A protein face built from beta strands asks two things of a binder: cover its greasy side chains, and satisfy the charges and exposed backbone groups lying between them. This site, on a winged helix-turn-helix domain-containing protein from Shewanella, poses both problems, with leucines and valines set among lysines and acidic residues.

The target sequence: MVDFKEGNVLILVDMKSGLVKFELSNSNLVFDRPCRLGRNELLLLITLFENLDIPLSRIELIKLCWEKKFVTDNTLSVSVSKLRKLLSIIDCHDDLKTINCYGYMLAPEVANYQKVTTDKVDLLVISKV

The starting antibody Fv: VH: EVQLVESGAEVKKPGSSVKVSCKASGGGLRNYIITWVRQAPGQGLEWVGGFIPLVGIPNYAQKFQGRVTITADESTSTAYMELTSLTSEDTAVYYCARAELGFSYEDVPWGQGTLVTVSS VL: DIQLTQSPSSLSASVGDRVTITCQASQDIIKFLNWYQQKPGKAPNLLIYDASSLQTGVPSRFRGSGSGTDFTFTISSLQPEDIATYYCQQGWDMQWTFGQGTRLEIK

Modelled complex:
């Protein structure tokens, strides 16, 4: 019989490589392998995290996160959808808000978003409270 | 140059409890995984459990569920492992270790080990 | 739970020999596998992290390789001080698991 405590879920994102790992309190929740964010999704997540509770326009986000100059609004919305899918694993996808006719904002209403920097590691730590 | 210093050896009777401490000198605990590993005489290494002080998340091996509690006091840089309902099969050396939170275990200091002997 | 199957369980070799130990994981763990050396009465000592990265101060005769589920630890030229028990350990998540160990002896 498995003894289980719900709600102890941690998302770790390596801010350099984009690797994603989940630390769960129940070993029966198995991920076959870590996810990896694409470069633009990683930059988007970092940009939103560095501007918590600040709406950023679509133009601003494209400028900051896409080195290529010729991307569409559809490209941005696809990347936002991918980030929402990641956050939905711990039910915090509503923290990534669409600001109608403007852009997007990461508002930490459901989860905590913390940067961990040591000698060796730059991590974004996402934990449901 | 972080050193982990564990509490001294313990002799316990069956049915009792033990609490082993692990103090980190020259470093903190908050942004790390604090892990406990034991080794019975002549046996291999067995993971007991771990704890992440940053978010307060414990994880215990299924074998120890309900009998083990791992905590940390960040103000004193000291981690604790308490094991209850002891039997002679719990006789082992108990090690603490501090791993970086993340994907790589490049720097993992270990404590010197605490012998816990359970005998009638 | 990630299971690690280490082979062989014991090994006897002569000074100068090449020694090979294998570790197989029950699921893909990419490169999140570590190798430890433990001498009697001592805490485990990390030799290799992330499958192939050598810990600072570890002699270059120690080598790790592999990815996914199949990992290999090699001592290119066995020395007398290498007598120990060797363990693989997965760091995929905080639920660490260890191989059962390989006891290495000198003939």
């Amino acid at each position: 019989m498995v003894d289980f405590k719900e709600g102890n879920v941690l998302i770790l994102v390596d801010m350099k490589s984009g690797l994603v790992k989940f630390e769960l309190s129940n070993s029966n929740l198995v991920f076959d392998r870590p996810c990896r964010l694409g470069r633009n999704e990683l930059l988007l997540l970092i940009t939103l995290f560095e501007n918590l509770d600040i709406p950023l326009s679509r133009i601003e986000l494209i400028k900051l996160c896409w080195e290529k100059k010729f991307v569409t609004d559809n490209t941005l919305s696809v990347s936002v959808s991918k980030l929402r899918k990641l956050l939905s694993i711990i039910d915090c996808h509503d923290d990534l808000k669409t600001i109608n006719c403007y852009g997007y904002m990461l508002a930490p209403e459901v989860a905590n978003y913390q940067k961990v920097t040591t000698d060796k590691v730059d991590l974004l730590v996402i934990s449901k409270v | 140059e972080v050193q982990l210093v564990e509490s001294g050896a313990e002799v316990k009777k069956p049915g009792s409890s033990v609490k082993v401490s692990c103090k980190a000198s020259g470093g903190g605990l908050r942004n790390y995984i604090i892990t406990w590993v034991r080794q019975a005489p002549g046996q291999g290494l067995e993971w007991v459990g771990g704890f992440i002080p940053l978010v307060g998340i414990p994880n215990y091996a299924q074998k120890f569920q309900g009998r083990v509690t791992i905590t940390a006091d960040e103000s004193t840089s000291t981690a604790y492992m308490e094991l209850t309902s002891l039997t002679s099969e719990d006789t082992a050396v108990y090690y603490c270790a501090r791993a970086e939170l993340g994907f790589s275990y490049e720097d993992v200091p270990w404590g010197q080990g605490t012998l816990v002997t359970v005998s009638s | 739970d990630i299971q690690l199957t280490q082979s062989p369980s014991s090994l006897s070799a002569s000074v100068g020999d090449r020694v090979t130990i294998t570790c197989q994981a029950s699921q893909d763990i990419i490169k999140f596998l570590n190798w430890y050396q433990q001498k009697p009465g001592k805490a485990p000592n990390l030799l290799i992290y992330d499958a192939s990265s050598l810990q600072t101060g570890v002699p270059s005769r120690f080598r790790g390789s592999g990815s996914g589920t199949d990992f290999t630890f090699t001592i290119s030229s066995l020395q007398p001080e290498d007598i120990a028990t060797y363990y693989c350990q997965q760091g995929w998540d905080m639920q660490w698991t260890f191989g059962q160990g390989t006891r290495l002896e000198i003939k």

Binder residues are marked VH or VL and numbered sequentially along each chain. All structures and binding effects here are computed, and none has been tested at the bench. Each round edits the best design so far, called the reference.

## Round 1: VH Phe103 to Leu

For the VH Phe103 to Leu variant, predicted affinity declines sharply. In the reference, this CDR-H3 ring lies against target Leu12, Asp14, Leu19, Val20, Lys21 and Leu123. With leucine, no reliable bound arrangement emerges. Leucine is still hydrophobic, so the likely loss is the ring's broad, flat surface.

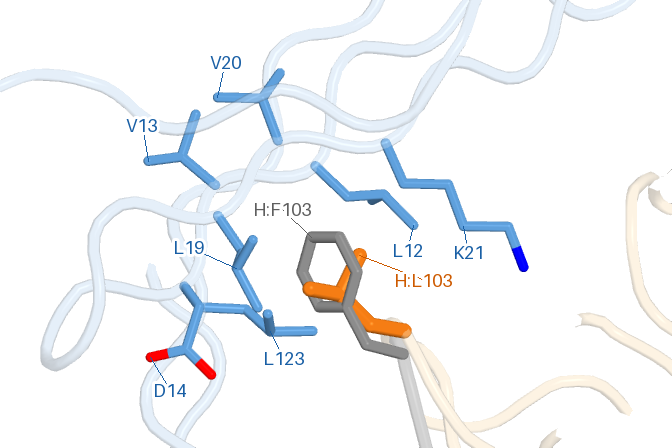
VH Phe103 to Leu, with the old side chain in gray, the new in orange, and target residues including Leu12, Leu19 and Lys21 in blue. The close-ups each come from a single predicted structure, whose polar contacts are dashed; the discussion ignores those that don't recur across predictions.

## Round 2: VH Glu106 to Leu, VL Phe32 to Leu

The form carrying VH Glu106 to Leu and VL Phe32 to Leu is predicted to perform far worse than the reference. Originally, the glutamate only grazes target Lys120, and the phenylalanine brushes target Leu19 and Pro34. The variant cannot be placed with confidence. Those light contacts do not explain so large a drop, and either edit could be responsible.

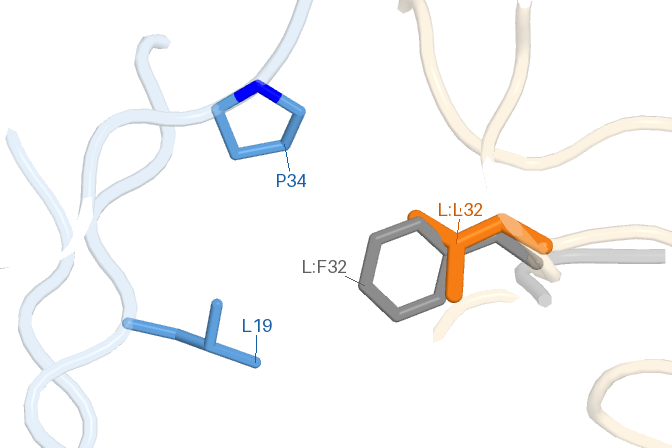
VL Phe32 to Leu, laid onto the earlier pose beside target Leu19 and Pro34.

## Round 3: VH Phe103 to Tyr

Modelled binding with VH Phe103 to Tyr worsens greatly. The packing around target Leu12, Leu19 and Leu123 gives way to an uncertain pose. Tyrosine adds only a hydroxyl, which may be hard to fit or to bury away from water. Together with round 1, this suggests a preference for a nonpolar ring.

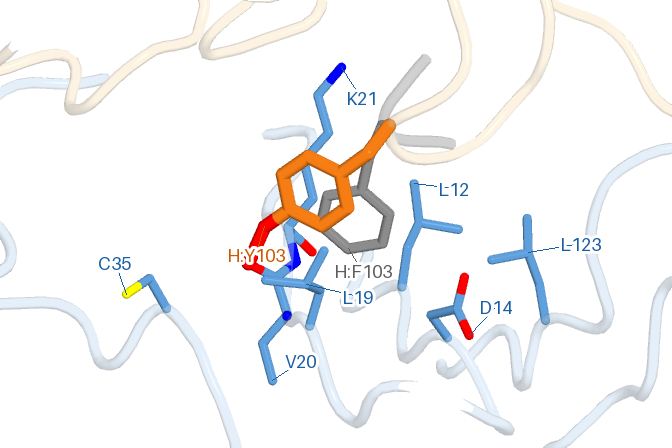
VH Phe103 to Tyr among target residues including Leu12, Asp14, Leu19 and Lys21.

## Round 4: VH Pro58 to Ile

For the VH Pro58 to Ile variant, computed affinity declines. This CDR-H2 proline scarcely meets target Asn8 and Ser25, whereas the isoleucine's backbone hydrogen bonds to target Ser25 and Asn26. VH Val55 and Asn59 gain hydrogen bonds too, while VL Gly91 loses its bond to target Lys21. The contacts give no clear reason for the decline.

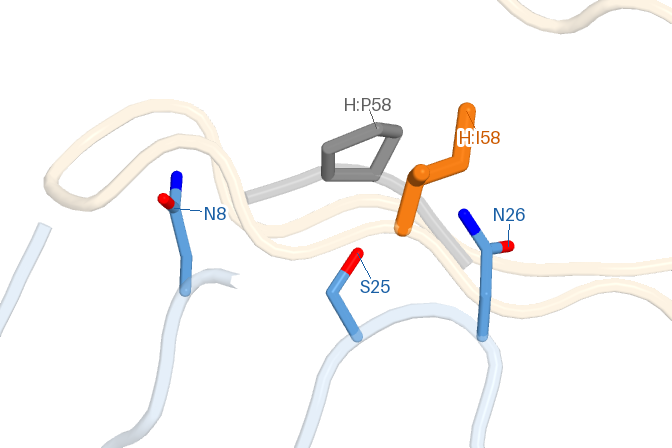
VH Pro58 to Ile near target Asn8, Ser25 and Asn26.

## Round 5: VH Ile57 to Ala, VH Gly102 to Asp

Against the target, the form with VH Ile57 to Ala and Gly102 to Asp is expected to fare far worse than the reference. The isoleucine rests on target Asn8 and Leu10, and the glycine backbone bonds to target Lys21. The variant finds no convincing pose. Alanine may give up packing and aspartate may crowd a close backbone approach, but their effects cannot be separated.

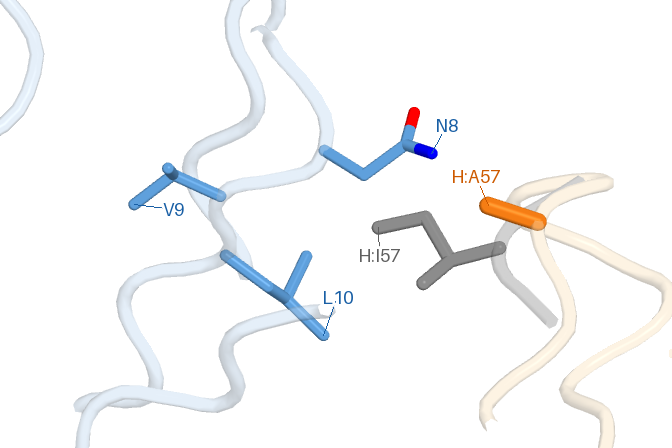
VH Ile57 to Ala, laid onto the earlier pose beside target Asn8, Val9 and Leu10.

## Round 6: VH Ile52 to Pro, VH Val55 to Thr, VH Phe103 to Ile

Predicted binding with VH Ile52 to Pro, Val55 to Thr and Phe103 to Ile worsens severely. In the reference, VH Ile52 skims target Leu10, VH Val55 covers target Leu10 and Ser127, and the ring occupies its patch around target Leu19. The variant's placement is unresolved. Losing the ring again is a plausible cause, though a rigid proline or polar threonine could contribute.

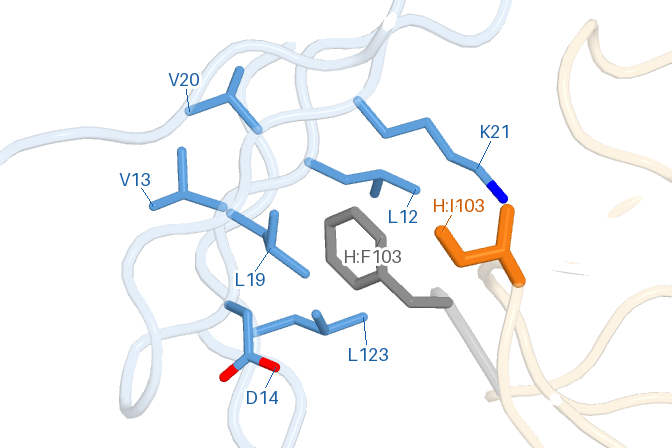
VH Phe103 to Ile, laid onto the earlier pose near target Leu12, Leu19, Lys21 and Leu123.

## Round 7: VH Leu101 to Trp, VL Asp93 to Thr

For the variant combining VH Leu101 to Trp and VL Asp93 to Thr, modelled affinity declines. Tryptophan keeps leucine's contacts with target Leu12 and Leu123 and also reaches Val116 and Val125. Threonine meets target Val30, where aspartate only grazed Lys21 and Glu23.

Hydrogen bonds appear at target Thr117 and Thr118, but VH Leu54 leaves target Gln114 and VL Gly91 loses its bond to target Lys21. The bulky indole may win contacts by disturbing the fit elsewhere.

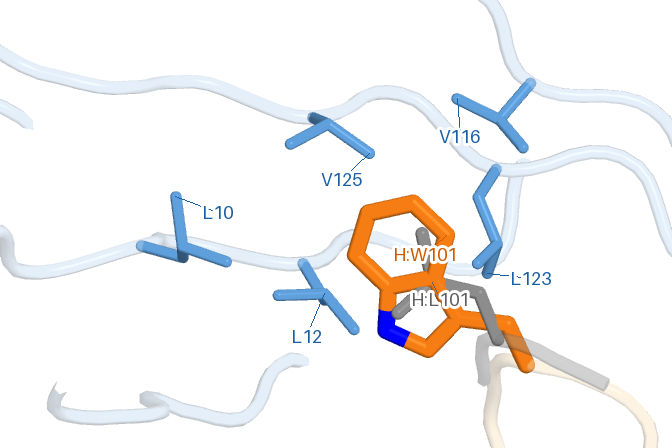
VH Leu101 to Trp among target Leu10, Leu12, Val116, Leu123 and Val125.

## Round 8: VL Asp93 to Thr

The form with VL Asp93 to Thr alone is predicted to perform better than the reference, and replaces it. Both side chains make only glancing contact with target Lys21 and Glu23, so the contacts do not explain the gain. Removing a negative charge near target Glu23 may help. The result also points to tryptophan as the liability in round 7.

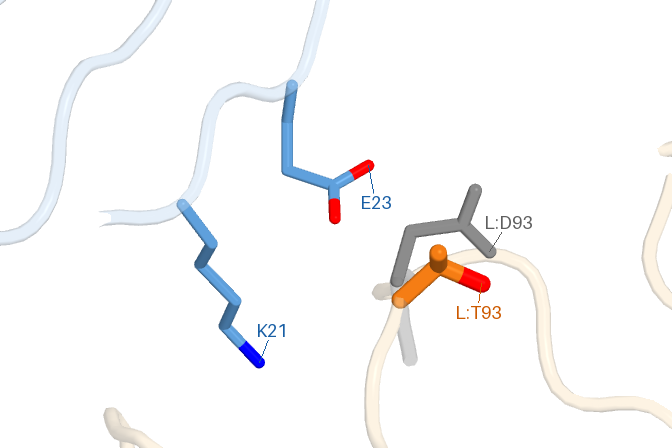
VL Asp93 to Thr beside target Lys21 and Glu23.

## Round 9: VH Pro58 to Ala, VH Asn59 to Arg, VH Asp107 to Glu

Computed binding with VH Pro58 to Ala, Asn59 to Arg and Asp107 to Glu improves, and all three are carried forward. In the current reference, the asparagine hardly reaches target Glu23. The longer arginine hydrogen bonds to the backbone of target Asn8, Glu23 and Leu24, and VH Ile57 gains contact with target Val9.

Alanine gives up proline's backbone bond to target Ser25, and glutamate lacks aspartate's salt bridge to target Lys120. Arginine's donor groups suit exposed carbonyls and may outweigh these losses, but no variant isolates its effect.

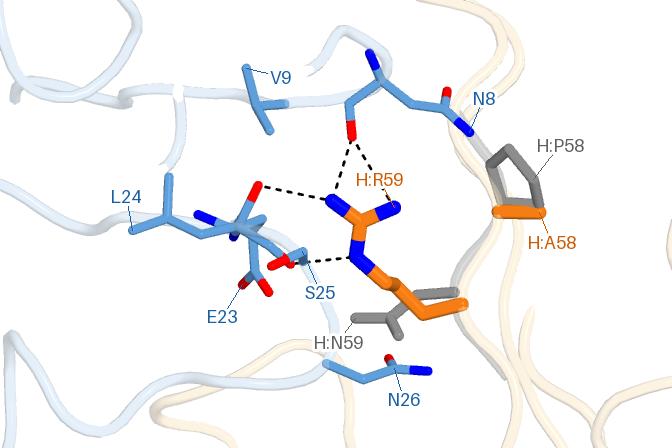
VH Asn59 to Arg and Pro58 to Ala near target Asn8, Glu23, Leu24 and Ser25.

## Round 10: VH Asn31 to Phe, VL Trp92 to Val, VL Met94 to Asn

For the variant with VH Asn31 to Phe, VL Trp92 to Val and VL Met94 to Asn, predicted affinity declines steeply. Phenylalanine sits on target Val116, as its predecessor did. Valine touches target Pro34 but loses tryptophan's packing and backbone bond at Lys21. The new asparagine hydrogen bonds to target Lys21 and Glu23, in place of methionine's backbone bond to Glu23.

Elsewhere, VH Arg59 trades backbone bonds for a salt bridge to target Glu23, and VH Phe103 leaves target Leu12. Shrinking the CDR-L3 side chains may unsettle the wider interface, though no single edit can be blamed.

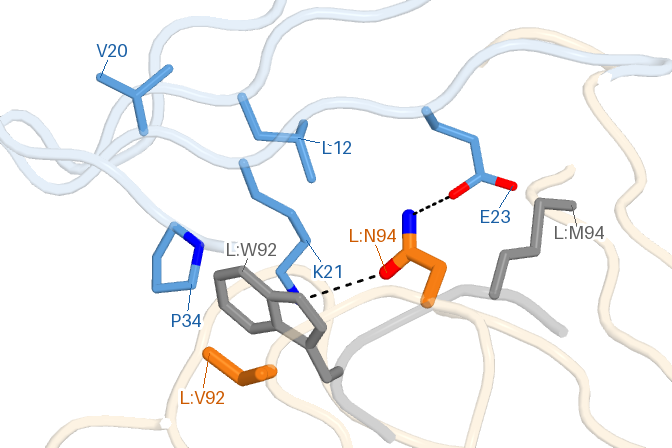
VL Met94 to Asn and Trp92 to Val near target Lys21, Glu23 and Pro34.

## Round 11: VH Leu29 to Asn, VH Val55 to Leu, VL Thr93 to Phe

The form bearing VH Leu29 to Asn, VH Val55 to Leu and VL Thr93 to Phe is expected to perform far worse than the reference. Beforehand, VH Leu29 has no lasting target contact, VH Val55 lies on target Leu10 and Ser127, and VL Thr93 brushes target Glu23. Afterwards, no dependable pose remains. Added bulk or a changed CDR-H1 shape might be responsible.

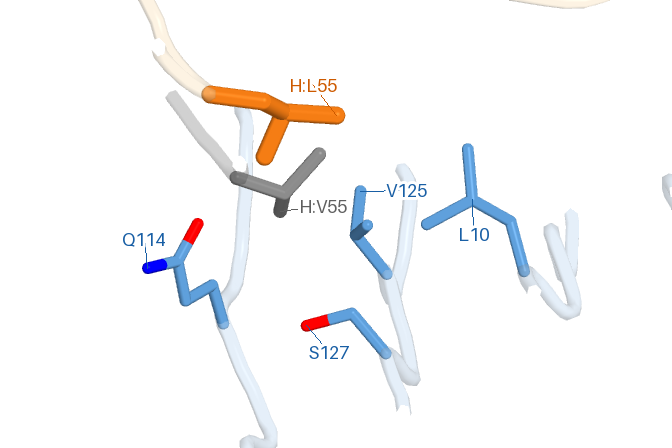
VH Val55 to Leu beside target Leu10, Gln114, Val125 and Ser127.

## Round 12: VL Ile30 to Pro

Modelled binding with VL Ile30 to Pro worsens. Isoleucine spans target Leu19 and Pro34, while proline keeps only Pro34. VL Phe32 also loses target Leu19, and VH contacts with target Glu23 and Lys120 drop away. Proline's short, constrained ring probably leaves CDR-L1 less able to cover that leucine.

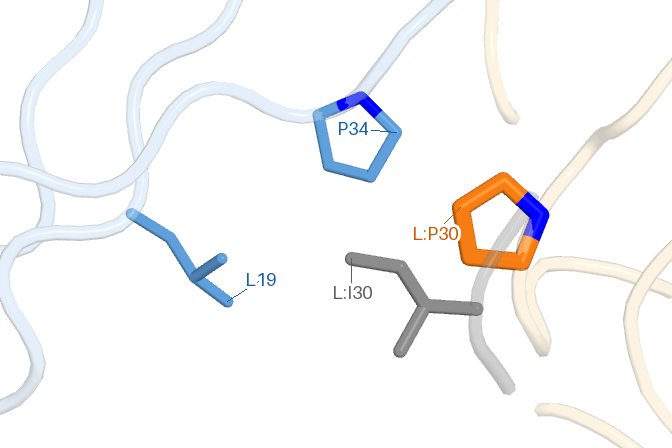
VL Ile30 to Pro beside target Leu19 and Pro34.

## Round 13: VH Ile57 to Met, VH Tyr105 to Gln

For the variant with VH Ile57 to Met and Tyr105 to Gln, computed affinity improves, and both edits join the reference. Isoleucine contacts target Asn8 and Val9, whereas the flexible methionine extends across Asn8, Leu10, Glu23, Leu24 and Ser25. Tyrosine only skims target Lys21, and glutamine makes no persistent contact.

VH Leu101 gains a backbone bond to target Lys21, although VH Arg59 loses its bonds to target Asn8 and Glu23 and VH Val55 leaves target Ser127. Methionine's wider coverage is a plausible explanation, but glutamine may share the credit.

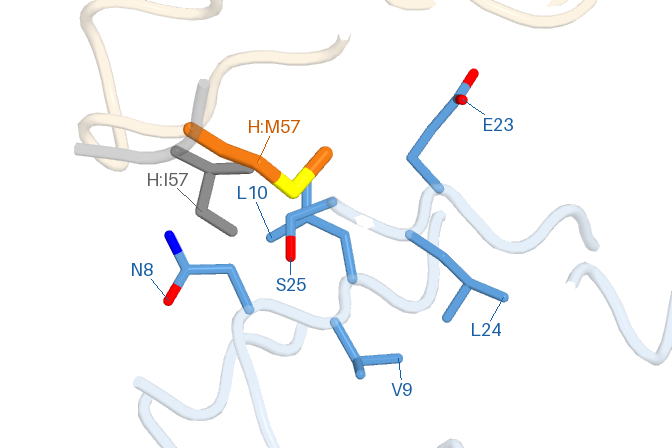
VH Ile57 to Met among target residues including Asn8, Leu10, Glu23 and Leu24.

## Round 14: VH Ile52 to His

Against the target, the VH Ile52 to His form is predicted to perform worse than the reference. Histidine presses on target Leu10, which isoleucine only grazed, and the pose shifts. Some contacts appear elsewhere, but VH Met57 loses target Leu10 and Glu23, and VH Asn31 loses target Val116. The polar ring seems to gain its contact at methionine's expense.

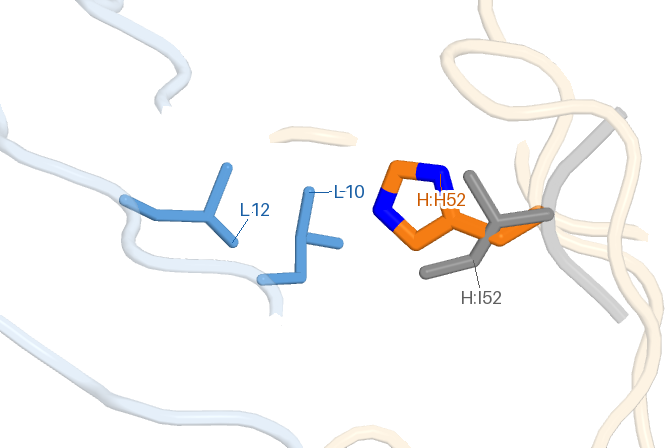
VH Ile52 to His near target Leu10 and Leu12.

## Round 15: VH Leu54 to His

Predicted binding with VH Leu54 to His worsens. Leucine rests against target Gln114 and Val125. Histidine instead hydrogen bonds to target Gln114 and contacts Val116. The new bond probably fails to repay the lost hydrophobic packing and the cost of stripping water from a polar ring.

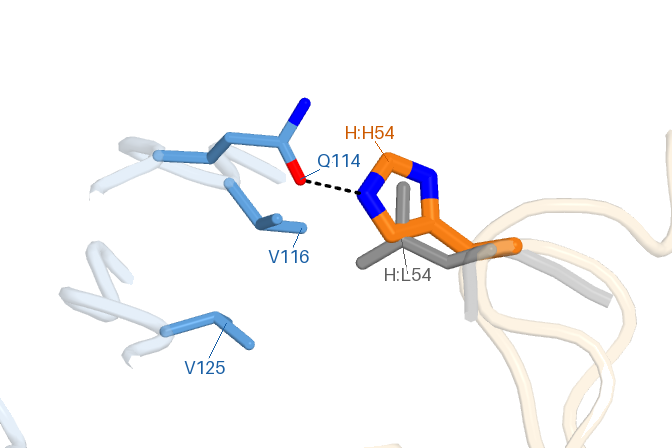
VH Leu54 to His beside target Gln114, Val116 and Val125.

## What this target wants

The best design comes from round 13 and is predicted to bind far better than the start, with a confidently modelled interface. It carries VL Asp93 to Thr and, in VH, Ile57 to Met, Pro58 to Ala, Asn59 to Arg, Tyr105 to Gln and Asp107 to Glu.

Its sequence: VH: EVQLVESGAEVKKPGSSVKVSCKASGGGLRNYIITWVRQAPGQGLEWVGGFIPLVGMARYAQKFQGRVTITADESTSTAYMELTSLTSEDTAVYYCARAELGFSQEEVPWGQGTLVTVSS VL: DIQLTQSPSSLSASVGDRVTITCQASQDIIKFLNWYQQKPGKAPNLLIYDASSLQTGVPSRFRGSGSGTDFTFTISSLQPEDIATYYCQQGWTMQWTFGQGTRLEIK

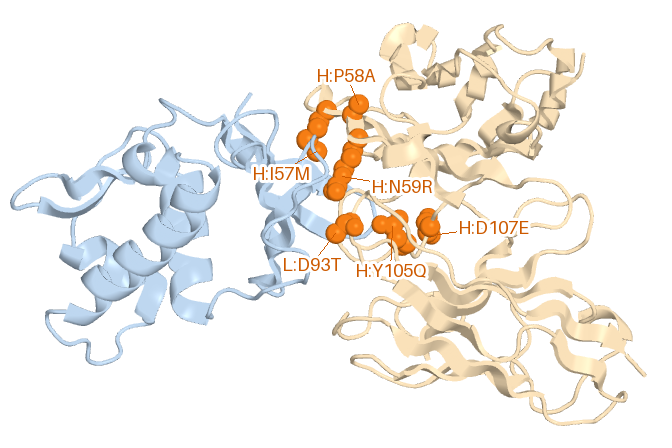
The final complex, with the target in pale blue, the binder in pale orange, and side chains that differ from the start as orange spheres.

The predictions favor well-fitted nonpolar side chains over the target's strands. That means phenylalanine at VH 103 against target Leu19, Val20 and Lys21, and leucine at VH 101 against target Leu12 and Leu123. VH Leu54, Val55 and Met57 cover the area around target Val125 and Leu10, while VL Ile30, Phe32 and Trp92 cover that around target Leu19 and Pro34.

The favored polar contacts rely heavily on backbone. The main chains of VH Leu101, VH Gly102 and VL Trp92 bond to target Lys21, and that of VL Met94 to target Glu23. VH Arg59 reaches the backbone of target Asn26. In the final model, VH Glu106 and Glu107 both pair with target Lys120, although the latter sits near the like charge of target Asp119. At VL 93, neutral threonine is preferred to aspartate.

The predictions argue against shrinking or hydroxylating the VH Phe103 ring, against histidine at VH 52 or 54, isoleucine at VH 58 and proline at VL 30, and probably against tryptophan at VH 101. They favor preserving the existing fit over adding a contact that disturbs it.